User: The target is a DUF3293 domain-containing protein from a Betaproteobacteria bacterium: MPLPPGLREAYEKADYVVFAYNADAPQIVFHVGEPNAALDELLDAQDVSTAAFVSPGNRHGRREGARANAESFLRMNSLLASTRYRRYAAEGRDPKGEWPAEAAVLVCGIPREEAEGLGRALEQNAIVFLERGRAPELVVLV

The starting design is an 88-residue minibinder: GEEEEDEEEDEEWAEARLELFRLYMAASDLSDIKAEFMNFLMDEDPTLESAKELVEKKKERIKEIYGDEDIEKLYRELEEDEEEEEER

Predicted structure:
Amino acid sequence: MPLPPGLREAYEKADYVVFAYNADAPQIVFHVGEPNAALDELLDAQDVSTAAFVSPGNRHGRREGARANAESFLRMNSLLASTRYRRYAAEGRDPKGEWPAEAAVLVCGIPREEAEGLGRALEQNAIVFLERGRAPELVVLV
Amino acid sequence: GEEEEDEEEDEEWAEARLELFRLYMAASDLSDIKAEFMNFLMDEDPTLESAKELVEKKKERIKEIYGDEDIEKLYRELEEDEEEEEER
């Protein structure tokens, strides 16, 4: 089932931000379809070849309130608590400023199939999957 | 009983985490504050005391940067979003 046309475009045009993983590093901003050397450097530093950007809130692409989004974030943390994947604080941003920023995490080292399962468990329409040396890919889950 | 006390602390914990998330949403372009909130929310072993301390410390930091008037605007926007959700 394809995404609604406006929603796919929004996901493809979003700024995907990974907050600095140490005090002196700049944050990483990446985009679907655009290779990013800073992401490759992060993956190399973590000794992994994959990662997934997952936002647990605004399920089904619908804007939700702070309580619902906080609960979804906690559910994501609970799902990841049994794993050893390193996580970095992240955020999805609307470059036009029309939508509030969405809290997210970058989950390092997660295989694609497991990342897809996480996104589906969190009732997300899509995730962004990262592979060393490749452009970030929008993975549609609906 | 002891189970009842645990439930009250769990509710306080849930409210503290919700307030942290609200402050995260209100701290628009304060990347260091946002990263700190996110890292706390991802903490493997936070406590109710540490959550309450972070909420108070960050409210003070936000007041210093934005002032009281801007804080009121930020909370008003969050209340409007919650009212819309409750009406759905």

Where do they meet?

Expert: The binder's first two helices cover the target's Ala66–Asn77 helix, the neighbouring strands bearing Ala89, Glu91 and Ala103, and Phe19. Its fourth helix reaches the loop around the target's Arg63 and Gly65. All structures and outcomes here are computed, with no experimental confirmation. Each variant is compared with the template, the best design so far.

User: In the binder, Tyr24 hydrogen-bonds to target Glu91 and rests on Ala103, Ala35 touches target Phe19, and Glu44 has no steady partner. Does putting arginine, phenylalanine and glutamine in their respective places weaken the interaction?

Expert: Yes, the predicted interaction weakens, and the starting design remains the template. No reliable pose emerges. Losing the tyrosine or crowding Phe19 could be responsible.

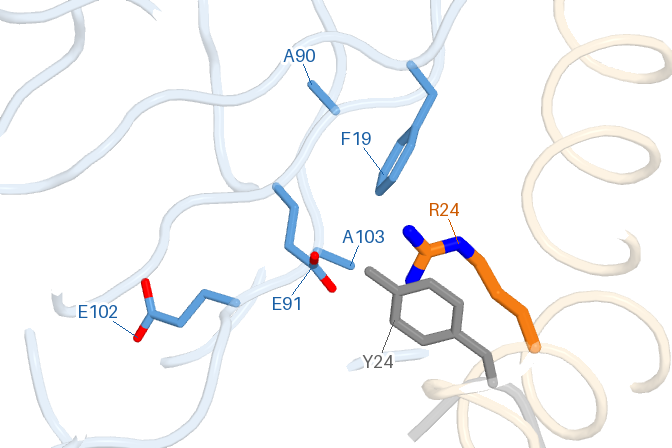
Arginine in place of Tyr24 near target Phe19, Glu91 and Ala103, with the old side chain gray, the new one orange and target residues blue. These views use one predicted model apiece and draw its polar contacts as dashes; the discussion ignores those that don't recur across predictions.

User: Could tyrosine in place of Phe21, with aspartate in place of Ser31, cost the binder some grip? Phe21 lies against target Asn69, Ala70 and Ala103; Ser31 grazes Phe19, Gln27 and Arg93.

Expert: No, the predicted grip tightens, and both mutations enter the template. Tyr21 keeps the ring's contacts and adds target Ala66. Asp31 meets Phe19, hydrogen-bonds to Gln27 and forms a salt bridge with Arg93, perhaps outweighing repulsion from Glu91. Binder Tyr24 also gains a hydrogen bond to Ala103's backbone. Either mutation could account for the gain.

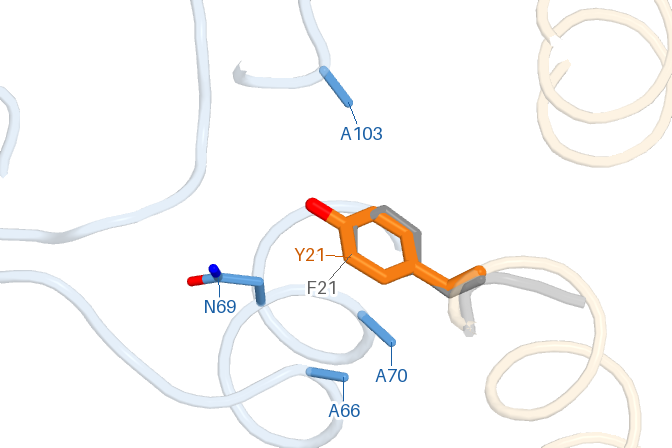
Tyrosine in place of Phe21, with target Ala66, Asn69, Ala70 and Ala103.

User: Would tyrosine in place of Leu18 and methionine in place of Asn39 make a stronger or weaker candidate? Leu18 touches target Ala66 and Arg67; Asn39 brushes Ala89.

Expert: Neither; it seems equivalent, so the template stays. Tyr18 touches the same residues and Met39 finds no lasting partner, suggesting the larger side chains add little.

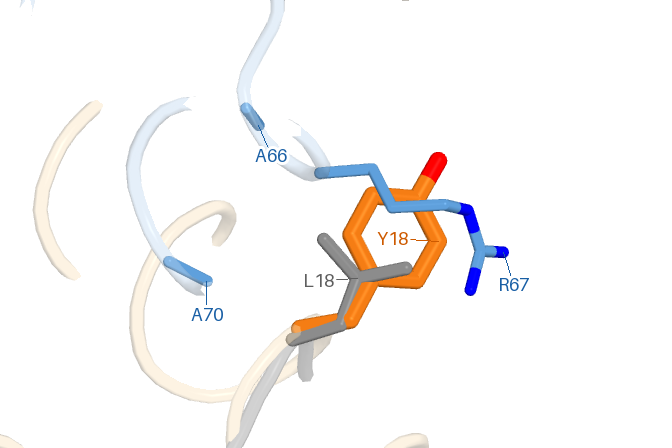
Tyrosine in place of Leu18, with target Ala66, Arg67 and Ala70.

User: Assess leucine in place of Met38, which sits against target Phe73, Ala89 and Ala103, with lysine in place of Arg61, which has no steady target contact.

Expert: The variant is likely to gain affinity and becomes the template. Leu38 keeps those contacts and adds Phe19, while the binder's Leu41 reaches target Leu74 and its Met42 reaches Asn77. Branched leucine may fit this hydrophobic patch more snugly, though Lys61, still without contacts, could contribute indirectly.

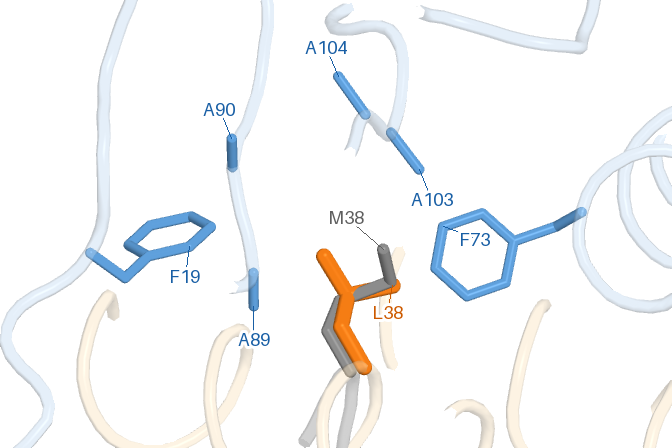
Leucine in place of Met38, with target Phe19, Phe73, Ala89 and Ala103.

User: Characterise phenylalanine in place of Asp31 and threonine in place of Leu41. Asp31 engages target Phe19, Gln27 and Arg93; Leu41 covers Phe73 and Leu74, and has a backbone hydrogen bond with Asn77.

Expert: Predicted binding is severely impaired, with no dependable pose, and both are dropped. Phenylalanine cannot replace aspartate's polar bonds, and threonine offers less hydrophobic surface; either loss may matter.

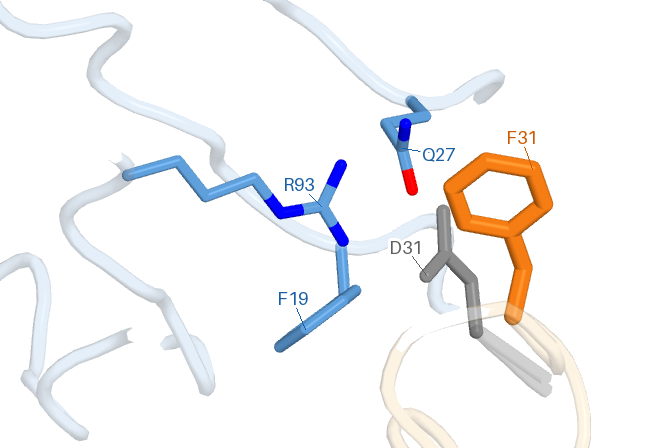
Phenylalanine in place of Asp31, overlaid on the template's pose, with target Phe19, Gln27 and Arg93.

User: Does tyrosine in place of Arg22, with isoleucine in place of Val55, weaken the interaction? Arg22 only skims target Ala66, and Val55 has no stable target contact.

Expert: No, the modelled interaction tightens, and both are kept. Tyr22 settles against Ala66, while Ile55 stays off the target. A neutral ring may suit a spot near target Arg67 better than a positive charge, although the binder's Glu82 and Glu85 each lose a contact.

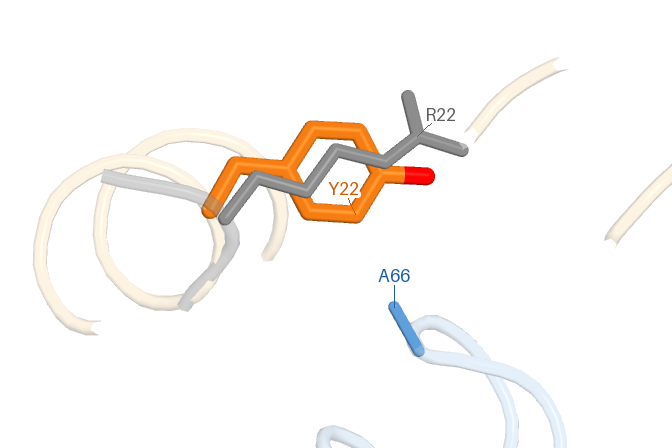
Tyrosine in place of Arg22, with target Ala66.

User: Could valine in place of Tyr22 and phenylalanine in place of Leu38 cost some grip? Tyr22 rests on target Ala66; Leu38 on Phe19, Phe73, Ala89 and Ala103.

Expert: Yes, the predicted grip loosens sharply, and the template stands. No pose is trustworthy. Phenylalanine may be too bulky for leucine's space, and valine may fall short of Ala66.

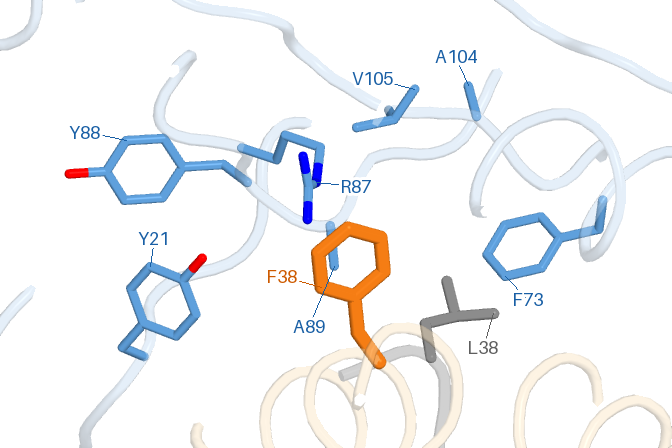
Phenylalanine in place of Leu38, with target Phe73, Tyr88, Ala89 and Val105.

User: Would arginine in place of Ala35 and lysine in place of Leu38 make a stronger or weaker candidate? Both old residues touch target Phe19, and Leu38 also meets Phe73, Ala89 and Ala103.

Expert: Much weaker, it seems, so neither is kept. The prediction gives no convincing pose, plausibly because burying long, charged side chains against a hydrophobic surface is costly.

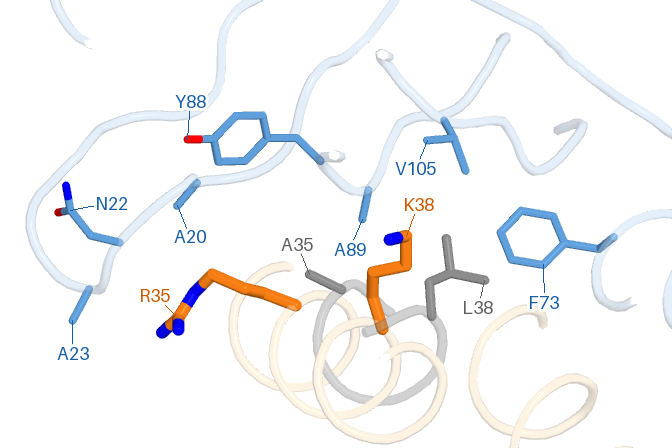
Lysine in place of Leu38 and arginine in place of Ala35, with target Ala20, Asn22, Phe73 and Ala89.

User: Assess aspartate in place of both Glu44 and Glu82. Glu44 hardly reaches target Arg87; Glu82 lies against Arg67 and forms a salt bridge with it.

Expert: Affinity is likely to rise, and this becomes the template. Asp44 forms a salt bridge with target Arg87. Asp82 still touches Arg67, but trades its salt bridge for hydrogen bonds to the backbone of Ala66 and Arg67. The shorter acids may position their charges better, although binder Leu41 loses its bond to Asn77.

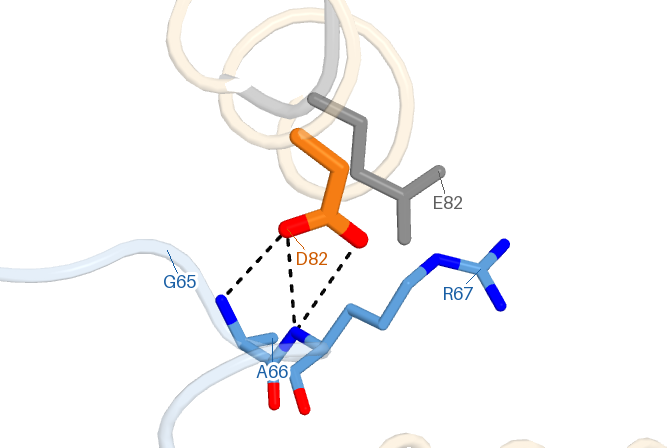
Aspartate in place of Glu82, with target Gly65, Ala66 and Arg67.

User: Characterise lysine in place of Arg17, which touches target Leu74, with glutamate in place of Asp81, currently without a steady partner.

Expert: Predicted binding is essentially unchanged, as is the template. Lys17 still touches Leu74, presumably through a similar hydrocarbon stem, and Glu81 merely grazes target Gly65.

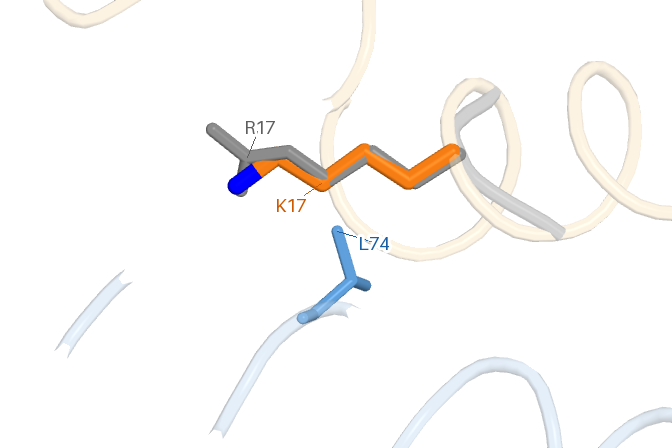
Lysine in place of Arg17, with target Leu74.

User: Does phenylalanine in place of Tyr24, with tyrosine in place of Leu41, weaken the interaction? Tyr24 touches target Glu91 and Ala103, hydrogen-bonding to the former and to the latter's backbone. Leu41 covers Phe73 and Leu74.

Expert: Yes, the predicted interaction weakens greatly, and both are discarded. Phe24 still touches Ala103 but, lacking the hydroxyl, loses the hydrogen bonds. Tyr41 keeps leucine's partners, yet binder Met42 loses Phe73. The missing hydroxyl is a plausible cause, as is crowding by Tyr41.

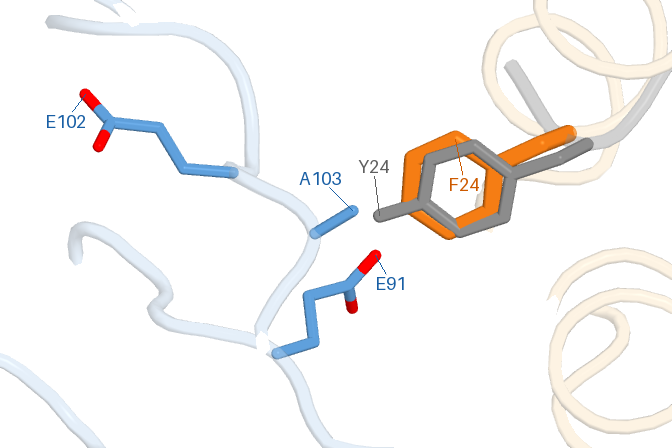
Phenylalanine in place of Tyr24, with target Glu91, Glu102 and Ala103.

User: Could isoleucine in place of Leu20, glutamate in place of Asp81 and arginine in place of Glu87 cost some grip? None of these binder residues steadily touches the target.

Expert: No, the computed grip tightens, and all three carry forward. Glu81 forms a salt bridge with target Arg63, while the others remain out of contact. That bridge may help, but Glu81 gave neither bridge nor gain alongside Lys17, so it cannot simply take the credit.

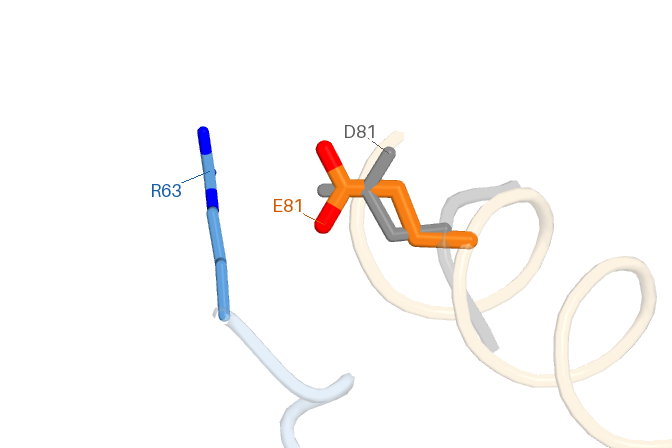
Glutamate in place of Asp81, with target Arg63.

User: Would arginine in place of Tyr24 and proline in place of Met42 make a stronger or weaker candidate? Tyr24 bonds to target Glu91 and Ala103; Met42 touches Phe73, Asn77, Arg87, Tyr88, Ala89 and Val105.

Expert: Far weaker, it seems, and the template stays. No credible pose appears. Proline removes a well-packed side chain and may distort the second helix, while arginine probably cannot mimic tyrosine's ring and hydroxyl.

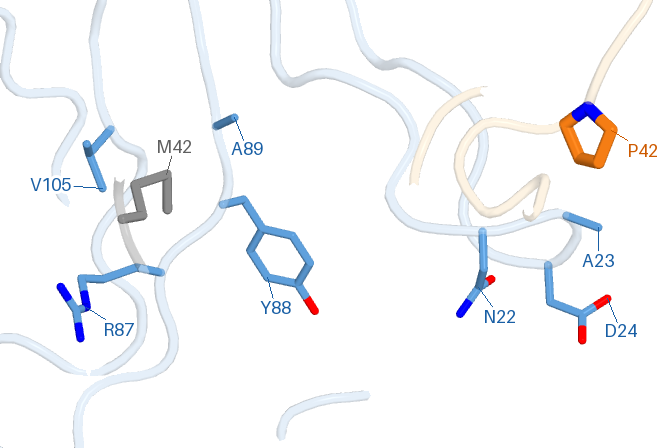
Proline in place of Met42, overlaid on the template's pose, with target Arg87, Tyr88, Ala89 and Val105.

User: Assess lysine in place of Arg17, which rests on target Leu74, with glutamate in place of Asp68, which has no consistent target contact.

Expert: Affinity probably holds, and neither is adopted. Lys17 again preserves the Leu74 contact and Glu68 finds no partner, suggesting that position 17 accepts either basic residue.

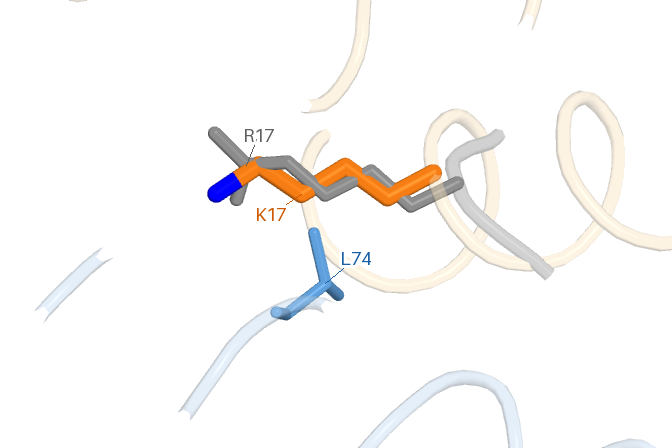
Lysine in place of Arg17, with target Leu74.

User: Characterise lysine in place of Tyr21 and arginine in place of Asp82. Tyr21 touches target Asn69, Ala70 and Ala103; Asp82 touches Arg67 and bonds to the Ala66–Arg67 backbone.

Expert: Predicted binding is heavily impaired, so the template remains. Lys21 touches only Ala66. Arg82 loses the backbone bonds and puts positive charge beside Arg67. The binder's Tyr24, Leu41 and Met42 also shed contacts, so lost packing and repulsion may both contribute.

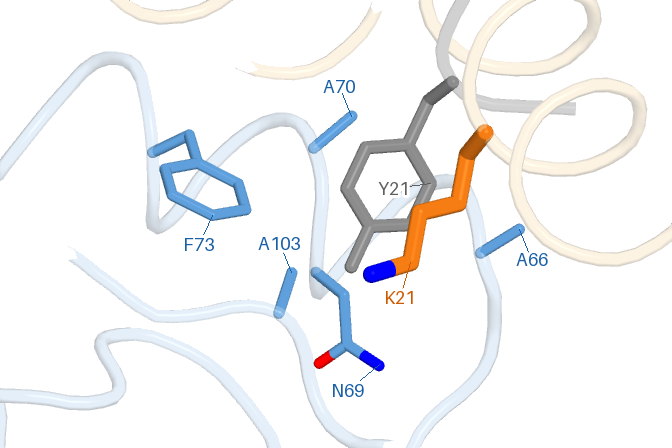
Lysine in place of Tyr21, with target Ala66, Asn69, Ala70 and Ala103.

User: Does leucine in place of both Ala35 and Lys52, with isoleucine in place of Leu41, weaken the interaction? Ala35 touches target Phe19, Leu41 touches Phe73 and Leu74, and Lys52 has no steady partner.

Expert: Yes, the modelled interaction weakens, and none is kept. Leu35 still meets Phe19, and Leu52 stays off the target. Ile41 keeps Phe73 and gains a backbone hydrogen bond with Asn77 but loses Leu74. Binder Leu38 loses Phe73 and Ala103, and Tyr21 loses Ala103. Extra bulk at 35 or different branching at 41 may unseat the second helix.

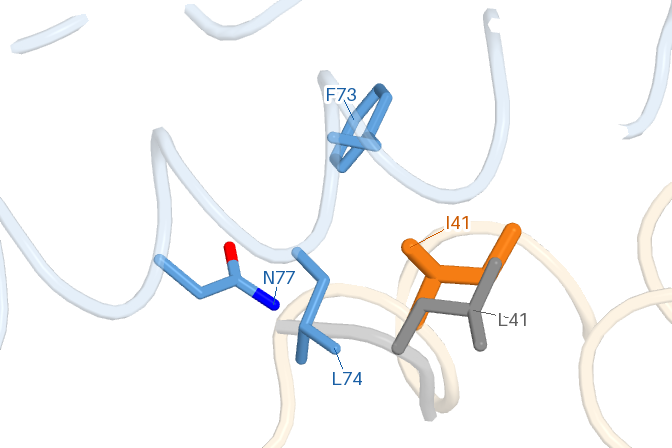
Isoleucine in place of Leu41, with target Phe73, Leu74 and Asn77.

User: Could lysine in place of Asp10 and glutamine in place of Leu30 cost some grip? Neither old residue holds a target contact.

Expert: No, the predicted grip tightens, and both join the template. Neither new residue steadily touches the target, so contacts do not explain the gain.

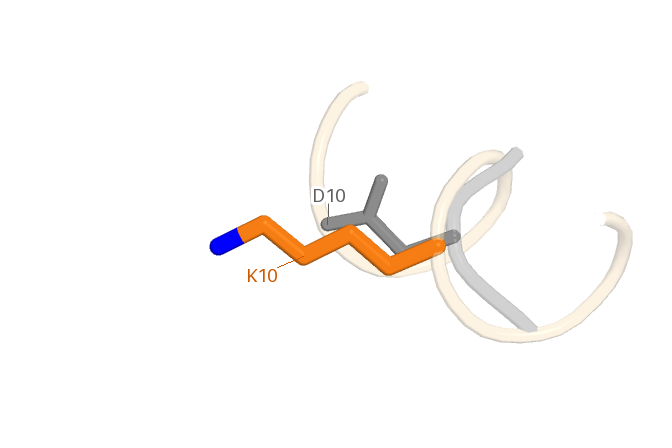
Lysine in place of Asp10, with no target residue close enough to show.

User: Which design is best overall, and what does this target want?

Expert: That last variant, with a confident modelled interface and far better predicted binding than the start: GEEEEDEEEKEEWAEARLEIYYLYMAASDQDDIKAEFLNFLMDDDPTLESAKELIEKKKEKIKEIYGDEDIEKLYRELEEEDEEEERR

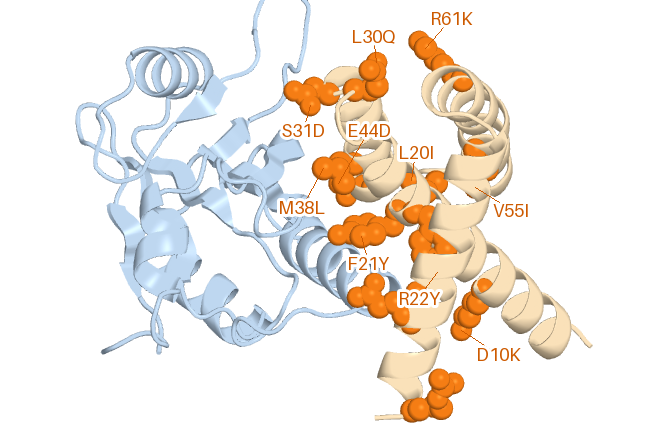
The final complex, with the target pale blue, the binder pale orange and side chains that differ from the start as orange spheres.

The predictions favor a closely fitted hydrophobic core on the binder's second helix: small Ala35 against target Phe19, and Leu38, Leu41 and Met42 around target Phe73. On the first helix they favor rings at 21 and 22 by target Ala66, and Tyr24, whose hydroxyl can bond to target Glu91. Positions 17 and 18 appear more tolerant.

Around this core they favor short acids: Asp31 facing target Gln27 and Arg93, Asp44 facing target Arg87, and Asp82 at the target's Ala66–Arg67 backbone. Glu81 is less certain, since its Arg63 bridge is absent from the final model.

They argue against bulk at 35, a ring at 31 or 38, positive charge at 21, 24, 38 or 82, proline at 42, and replacing Tyr24 or Leu41. Because mutations always came in groups, each single-position preference remains an inference.